The target is a PadR-family transcription regulator from Bacillales. Its site is a mostly helical surface, where a hydrophobic patch is bordered by polar side chains and short loops.

Target sequence: MSIQIYILSKLLEGENYPYKLKKELSNPIPFDKMGNLTESKLYYHFESLTKQGLVEPGEIIKEENRPDKQVFAITVKGREQLPNKIYELFKKANNIREMVVGIMFLRHVENALVIPILEKKLESLQGKQEQLQAIYNQIQLDDSMKENAYFIQSYYSENIANEIQWLEKLIRKLKDIKE

Starting minibinder, 66 residues: VREILRALRRSSSSSSSTIIIIFVLALEFLYDNAYSNGGDDEEEEEEEEEIVEEFMELLEEFNRRR

Predicted structure:
């Protein structure tokens, strides 16, 4: 999902072909290496988007002693569906890291539609943190095992707290609230 | 998760090891479901709450067995 949103967002800026796009991902930041993205996987995504009618093949760039380069362009359908794909990315995300591509391309969506999605996730995180504490308060263990349980509890609770903090920051950013 | 809960409920163990296992499984469940998903949130949320209640009931039961 994330890579196809990236492809569509870049094609809004102009026609492109898979090799050029992979090169842009690797320079100056090797983002493609973090996602284990190959040129073959990138072509697979262009084929998938073509089957969906979201992109279409254009001219073929012929170069001496090099493979032909198939140019692609975003379709009207692709332009219309891109915002919804970004909203779906936010809805399906299970942490802030999974939202990164959506954050990169916020200019293609309405903040007013993203904010309720994030606020629902924030409520869920806060509820789960309360339940975590309730479960910990209920256990009856000897001192040694309780100390280990407390360490484990703290790990999960602090990870949830970190997600809450960054989700709150993102919501404030989308609301244009300055600190 | 439901199969593990059924096995734990049928257990006759009363050890502290069983209590910490139930505790860790409950934390893992809460953590794995910490973010709301884009599906039917009301139905999933209700099911999640039922599972958490089952963990709490198991913990209370094994606390009594000690």
């Amino acid at each position: 999902m994330s890579i196809q949103i990236y492809i569509l967002s870049k094609l809004l800026e102009g026609e492109n072909y898979p090799y050029k796009l992979k090169k842009e991902l690797s320079n100056p930041i090797p983002f493609d290496k973090m996602g284990n993205l190959t040129e073959s996987k990138l072509y697979y995504h262009f084929e998938s988007l073509t089957k969906q009618g979201l992109v279409e093949p254009g001219e073929i760039i012929k170069e001496e002693n090099r493979p032909d380069k198939q140019v692609f362009a975003i379709t009207v359908k692709g332009r219309e569906q891109l915002p919804n794909k970004i909203y779906e990315l936010f809805k399906k995300a299970n942490n802030i890291r999974e939202m990164v591509v959506g954050i990169m391309f916020l200019r293609h969506v309405e903040n007013a539609l993203v904010i309720p999605i994030l606020e629902k996730k924030l409520e869920s995180l806060q509820g789960k943190q309360e339940q975590l504490q309730a479960i910990y308060n209920q256990i009856q263990l000897d001192d040694s095992m309780k100390e280990n349980a407390y360490f484990i509890q703290s790990y999960y609770s602090e990870n949830i707290a970190n997600e809450i903090q960054w989700l709150e920051k993102l919501i404030r950013k989308l609301k244009d609230i300055k600190e | 998760v439901r199969e593990i809960l059924r096995a734990l409920r049928r257990s006759s163990s009363s050890s502290s090891s069983t209590i910490i296992i139930i505790f860790v499984l409950a934390l893992e469940f809460l953590y794995d479901n910490a973010y709301s998903n884009g599906g039917d949130d009301e139905e999933e949320e209700e099911e999640e709450e039922e599972i958490v209640e089952e963990f709490m009931e198991l913990l209370e039961e094994f606390n009594r067995r000690r």

Every structure and binding effect described here was computed, with nothing measured. I spell out binder residues (serine 16) and abbreviate target residues (Met145). The binder met the site with its second helix (contact positions 16 to 33), the following loop, and its third helix (45 to 63) with a short tail. Each trial started from the baseline, meaning the best design so far.

Trial 1 swapped serine 16 to phenylalanine, glutamate 49 to asparagine and glutamate 60 to tyrosine. The serine had rested on Met145, while the glutamates grazed Gln131 and Gln138, respectively. Computed binding went down. The new phenylalanine reached Asp142 and the asparagine hydrogen-bonded to Gln131, but isoleucine 19 left Ile139 and asparagine 63 lost its bond to the Gln140 backbone. Those losses may have outweighed the gains.

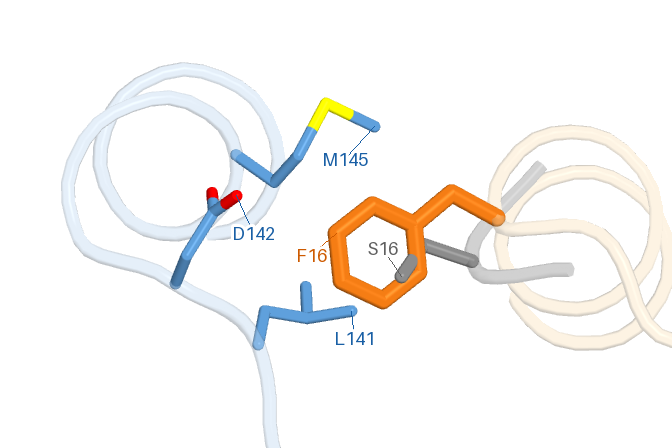
Serine 16 to phenylalanine near Asp142 and Met145, with the old side chain gray, the new one orange and target residues blue. Only one of the repeated predictions is pictured each time, with dashes for its possible hydrogen bonds; the discussion ignores those that don't recur across predictions.

Trial 2 changed serine 16 to asparagine, leucine 30 to isoleucine and asparagine 63 to glutamine. The serine had touched Met145, the leucine had lain against Lys128, Gln131, Leu132 and Ile135, and the asparagine had bonded to the backbone of Gln138 and Gln140. This design came out ahead in the prediction and became the baseline. Isoleucine 30 kept the same neighbors, asparagine 16 added Leu141, and glutamine 63 added Ile139 while preserving the backbone bonds. The extra reach at 16 and 63 plausibly helped.

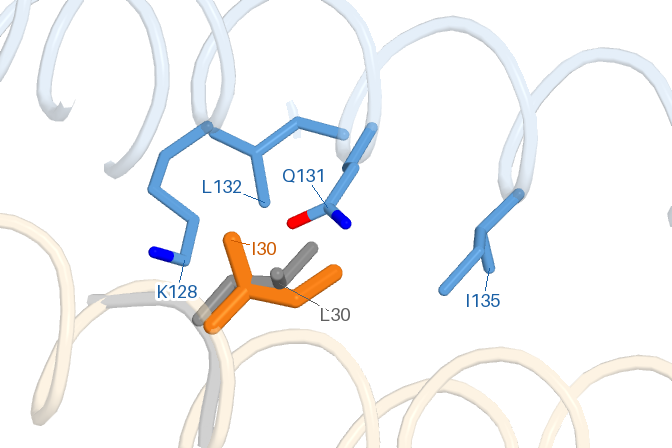
Leucine 30 to isoleucine, beside Lys128, Gln131, Leu132 and Ile135.

Trial 3 took leucine 59 to glutamine, glutamate 60 to isoleucine and glutamine 63 to lysine, all facing the stretch from Gln138 to Gln140. The modelled interface deteriorated sharply. Lysine 63 still touched Gln140 but made neither backbone bond, isoleucine 60 found no steady partner, and glutamine 59 put a polar group against Ile139. Lost hydrogen bonds and poorer hydrophobic cover probably both contributed.

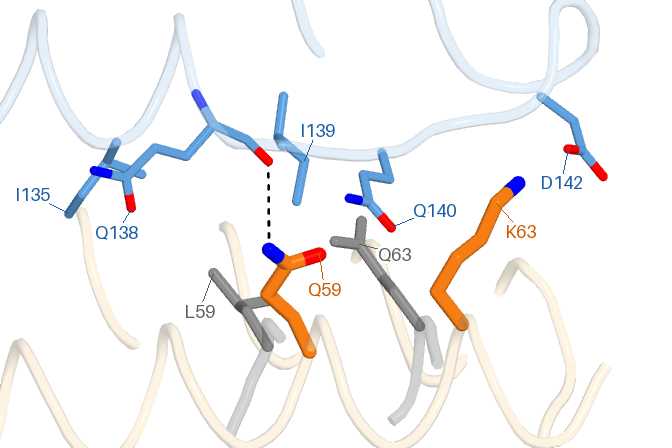
Glutamine 63 to lysine and leucine 59 to glutamine, near Gln138, Ile139 and Gln140.

In trial 4, the swaps were isoleucine 19 to phenylalanine, glycine 39 to glutamate and arginine 66 to glutamine. The isoleucine had touched Leu141, the loop glycine had no steady contact, and the arginine had bonded to the Gln140 backbone. The variant was predicted to bind more weakly. Although the ring gained Ile139, neighboring positions 16 and 20 lost contacts, and glutamine 66 let go of the target. Glutamate 39 also sat near Glu88, suggesting charge repulsion.

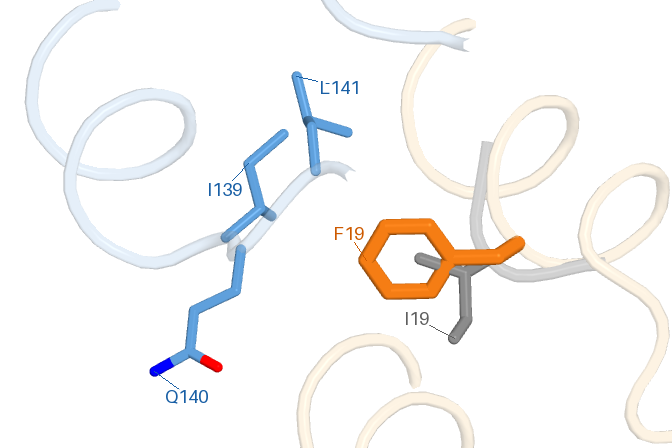
Isoleucine 19 to phenylalanine, with Ile139, Gln140 and Leu141.

Trial 5 switched tyrosine 35 to glutamine and valine 52 to asparagine. The loop tyrosine had nestled among Asn94, Asn95, Lys121 and Leu125 and hydrogen-bonded to Glu163, while the valine touched Gln131. The pair underperformed in silico. Glutamine 35 only brushed Asn94, and nearby backbone bonds to Ser124 and Lys128 disappeared. A new bond from asparagine 52 to Gln131 apparently could not replace a ring that anchored the loop.

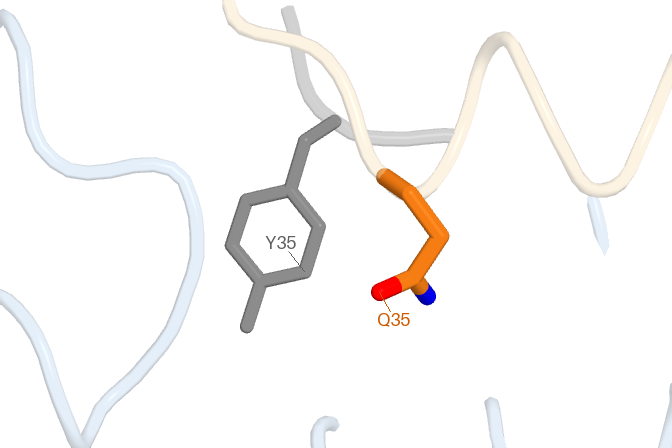
Tyrosine 35 to glutamine, with the old binder superimposed on the new pose.

Trial 6 changed phenylalanine 23 to methionine, valine 52 to leucine and arginine 66 to valine. The ring had contacted Ile135, Tyr136, Ile139 and Ala149, the valine Gln131, and the arginine Gln140. The design came out behind in the prediction. Methionine gained Ile152 but gave up Ile135 and Tyr136, leucine 52 added Ile135, and the tail's bond vanished. Removing the ring with nothing to take its place against Tyr136 may have been the cost.

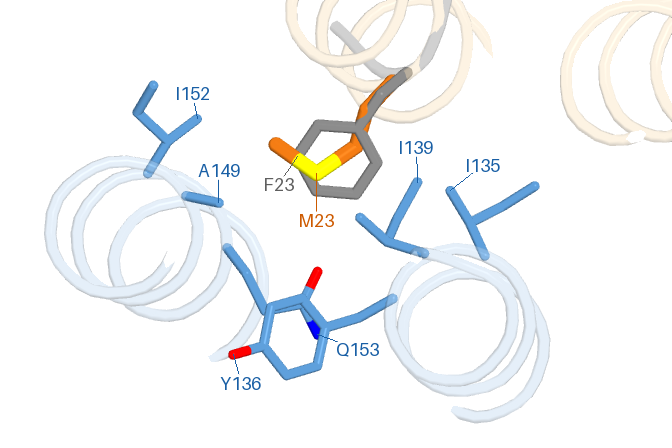
Phenylalanine 23 to methionine, among Ile135, Tyr136, Ile139, Ala149 and Ile152.

Trial 7 swapped glutamate 45 to arginine and leucine 59 to tryptophan. The glutamate had formed a salt bridge with Lys120, and the leucine had leaned on Ile139. Computed binding fell steeply. The salt bridge was gone, and although tryptophan spread from Gln138 to Gln140, valine 52 lost Gln131 and methionine 56 lost its backbone bond to Gln138. The charge reversal, a bulky ring displacing the helix, or both could have been responsible.

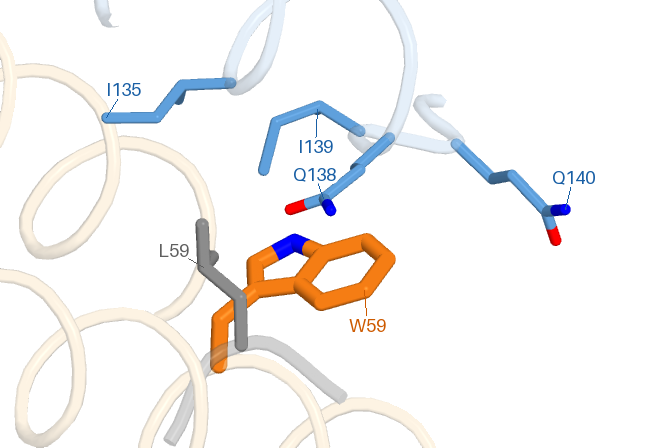
Leucine 59 to tryptophan, beside Ile135, Gln138, Ile139 and Gln140.

Trial 8 took leucine 27 to phenylalanine and isoleucine 30 to alanine. Leucine 27 had sat among Leu132, Ile152, Gln153 and Tyr156, with isoleucine 30 a turn away, covering the target helix from Lys128 to Ile135. The variant was predicted to bind far more weakly, and it could not be placed reliably on the target. Alanine may have removed needed packing, but there were no trustworthy contacts to confirm that.

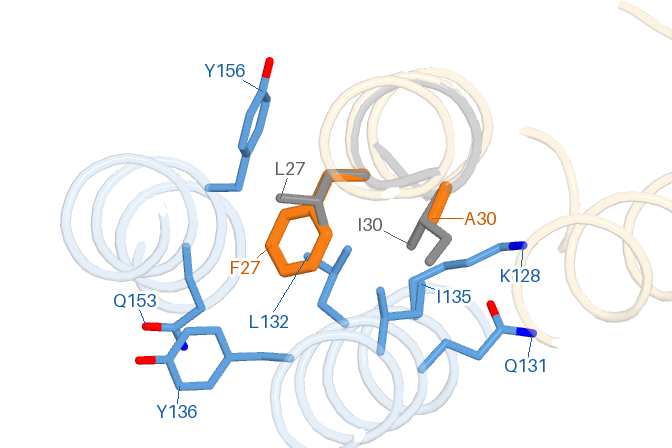
Leucine 27 to phenylalanine and isoleucine 30 to alanine, near Lys128, Leu132, Ile135 and Tyr156.

Trial 9 combined phenylalanine 23 to tyrosine, tyrosine 35 to lysine and glutamine 63 to phenylalanine. The originals had engaged the patch around Tyr136, the pocket by Glu163 and the backbone around Gln140, respectively. This design fell far behind in the prediction. Its binding position was uncertain, perhaps because separate anchoring points had been disturbed at once.

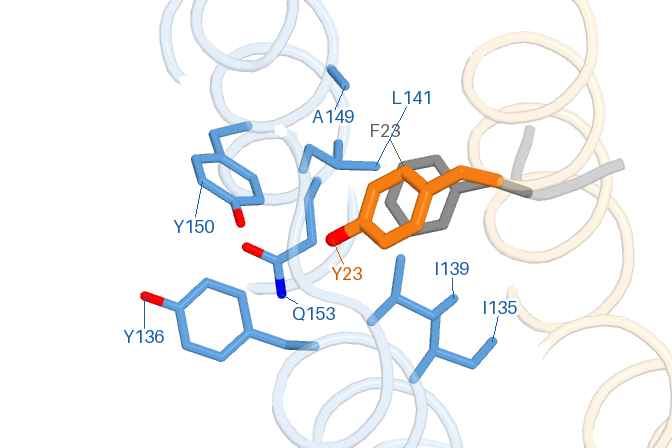
Phenylalanine 23 to tyrosine, with Ile135, Tyr136, Ile139 and Ala149.

Trial 10 changed leucine 27 to tyrosine and arginine 66 to serine, replacing a contact with Leu132, Ile152, Gln153 and Tyr156 and a bond to Gln140. Computed binding stayed about level, so the baseline stood. The tyrosine reached Ile135 and bonded to the Leu132 backbone, while serine 66 had no steady partner. Position 27 seemed to have room for a ring, though gains and losses may have cancelled.

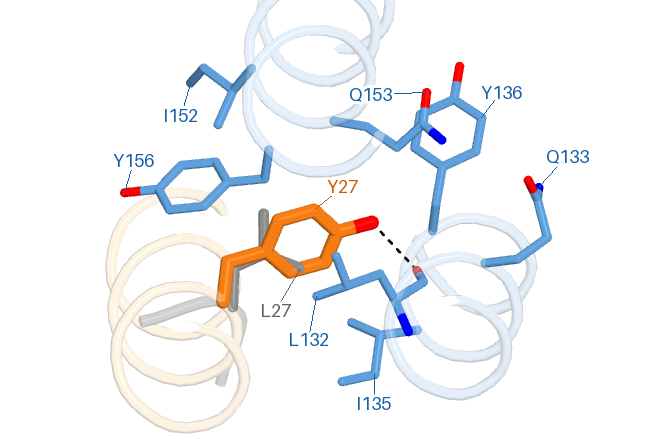
Leucine 27 to tyrosine, among Leu132, Ile135, Gln153 and Tyr156.

Trial 11 swapped leucine 27 to lysine, in the same pocket between Leu132 and Ile152, and the unengaged glycine 39 to valine. The modelled interface deteriorated. Lysine bonded to Gln153 and the Leu132 backbone but lost Ile152, and valine merely grazed Lys120. Burying a charge probably cost more than those bonds repaid, and the loop may also have missed its flexible glycine.

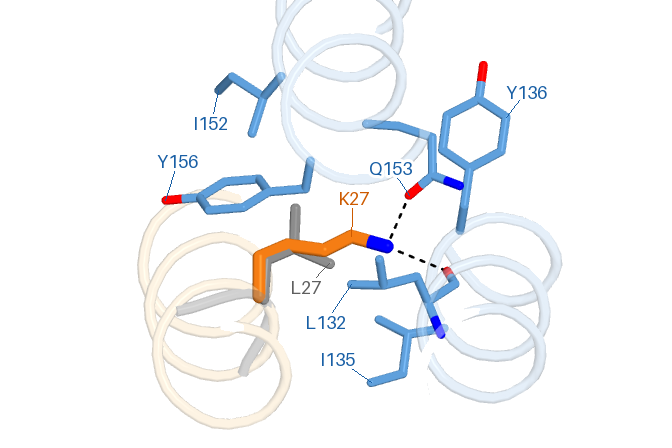
Leucine 27 to lysine, among Leu132, Ile152, Gln153 and Tyr156.

In trial 12, the swaps were isoleucine 20 to phenylalanine and glutamate 28 to arginine. The isoleucine had touched only Met145, and the glutamate had hydrogen-bonded to Tyr156. The result was predicted to bind more tightly, and both swaps entered the baseline. The ring spanned Met145, Asn148, Ala149 and Ile152, while arginine stayed against Tyr156 without the bond. Broader packing at 20 was a likely reason, although neither swap was tested alone.

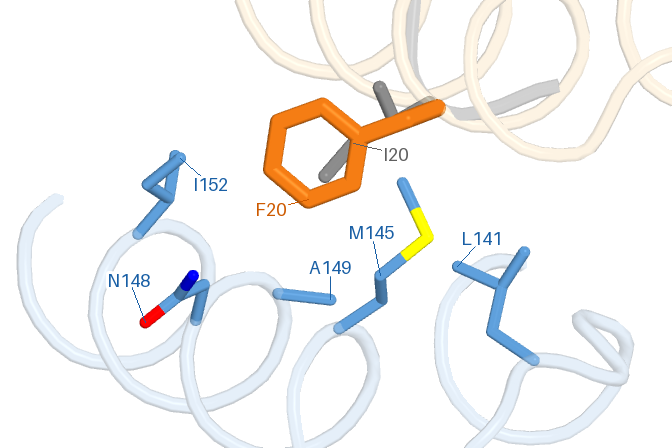
Isoleucine 20 to phenylalanine, beside Met145, Asn148, Ala149 and Ile152.

Trial 13 took asparagine 16 to serine, phenylalanine 23 to glutamate and glutamate 60 to arginine. The asparagine had contacted Leu141 and Met145, the ring had occupied the patch around Tyr136, and the glutamate had skimmed Gln138. The variant badly underperformed in silico. No dependable binding arrangement emerged, and I would chiefly suspect the carboxylate introduced opposite hydrophobic side chains.

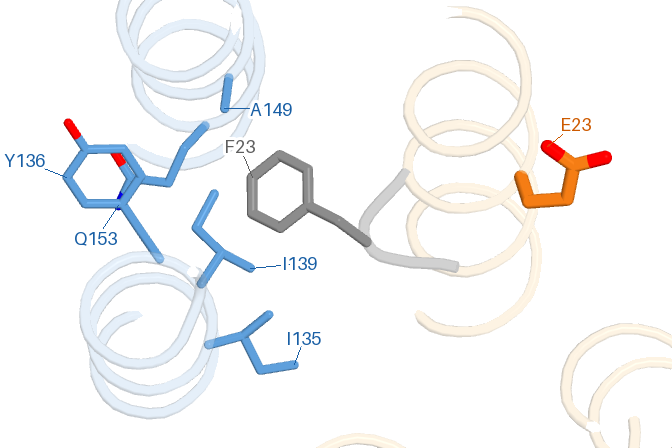
Phenylalanine 23 to glutamate, superimposed on the earlier design's pose near Ile135, Tyr136, Ile139 and Ala149.

Trial 14 changed asparagine 16 to aspartate, tyrosine 35 to glutamate and methionine 56 to leucine. The asparagine had lain on Leu141 and Met145, the tyrosine in its pocket by Glu163, and the methionine on Ile135 and Gln138. Computed binding dropped. Leucine preserved its predecessor's contacts, but aspartate brought a negative charge close to Asp142. Glutamate 35 made only a backbone bond to Asn94, and the backbone bonds to Ser124 and Lys128 vanished again, supporting the idea that tyrosine steadied the loop.

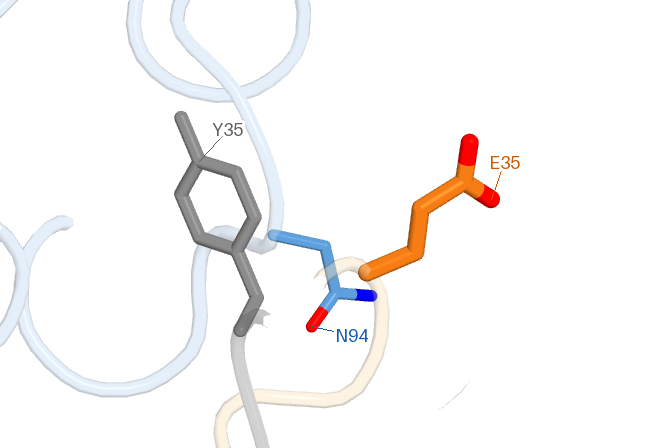
Tyrosine 35 to glutamate near Asn94, with the old binder superimposed on the new pose.

Trial 15 swapped phenylalanine 23 to valine, leucine 27 to phenylalanine and leucine 59 to isoleucine. The old ring had covered Ile135, Tyr136, Ile139 and Ala149, leucine 27 the adjoining pocket, and leucine 59 Ile139. The modelled interface improved, making this the baseline. Valine kept only Ile139, while phenylalanine 27 took over Tyr136 and Ala149 on top of the leucine's contacts. Isoleucine 59 shifted to Ile135 and Gln138. The same ring at 27 had fared poorly in trial 8, so it probably depended on its neighbors, with valine 23 making room or isoleucine 30 giving support.

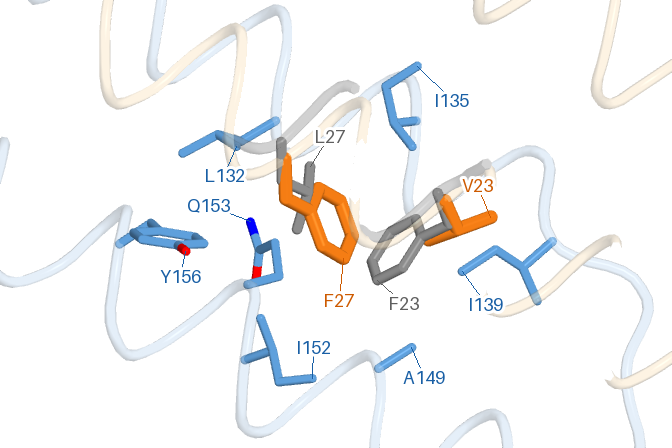
Leucine 27 to phenylalanine and phenylalanine 23 to valine, among Leu132, Ile135, Ile139, Ala149 and Tyr156.

Trial 16 took phenylalanine 20 to leucine, alanine 26 to valine and aspartate 40 to proline. The ring had touched Leu141, Met145, Asn148 and Ala149, the alanine had met Ile135, and the loop aspartate had formed a salt bridge with Lys91. The design came out behind in the prediction. Leucine lost Asn148, valine gained no new partner, and both the Lys91 bridge and glutamate 45's bridge to Lys120 disappeared. Thinner packing and lost charge pairing were plausible causes.

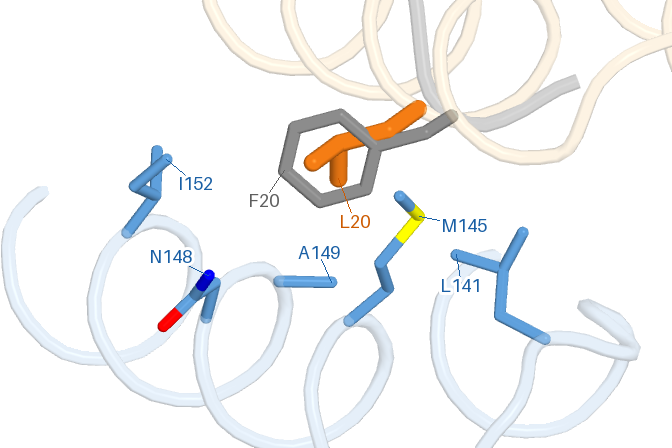
Phenylalanine 20 to leucine, beside Leu141, Met145, Asn148 and Ala149.

The best design overall came from trial 15 and was predicted, with a confident interface, to bind far more tightly than the start. It carried asparagine 16, phenylalanine 20, valine 23, phenylalanine 27, arginine 28, isoleucine 30, isoleucine 59 and glutamine 63.

Final sequence: VREILRALRRSSSSSNSTIFIIVVLAFRFIYDNAYSNGGDDEEEEEEEEEIVEEFMELIEEFQRRR

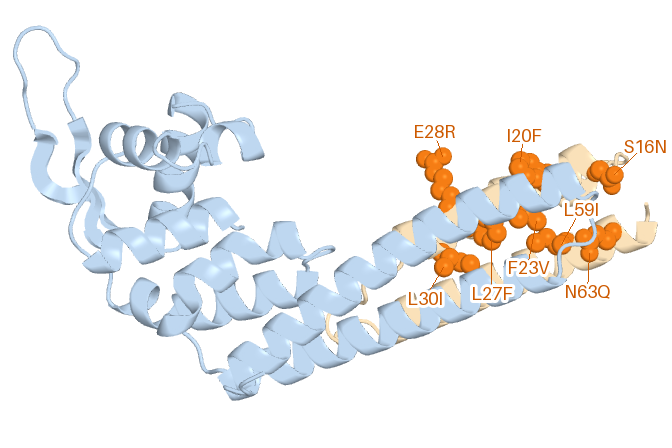
The final complex, with the target pale blue, the binder pale orange and side chains that differ from the start as orange spheres.

For this target, the predictions favored a hydrophobic face on the binder's second helix: aromatic rings at 20 and 27, a small nonpolar residue at 23 beside them, and a branched aliphatic one at 30. Around that core, they favored tyrosine 35 reaching Glu163, a medium-sized hydrophobic residue at 59, an amide at 63 for the backbone of Gln138 and Gln140, and acids at 40, 45 and 48 opposite Lys91, Lys120 and Lys128. They disfavored designs with charges at 23 or 27, alanine at 30, no ring at 35, glutamine or tryptophan at 59, or acids near Glu88 and Asp142. Since the swaps always came in groups, these preferences are best read as combinations, especially at 23 and 27.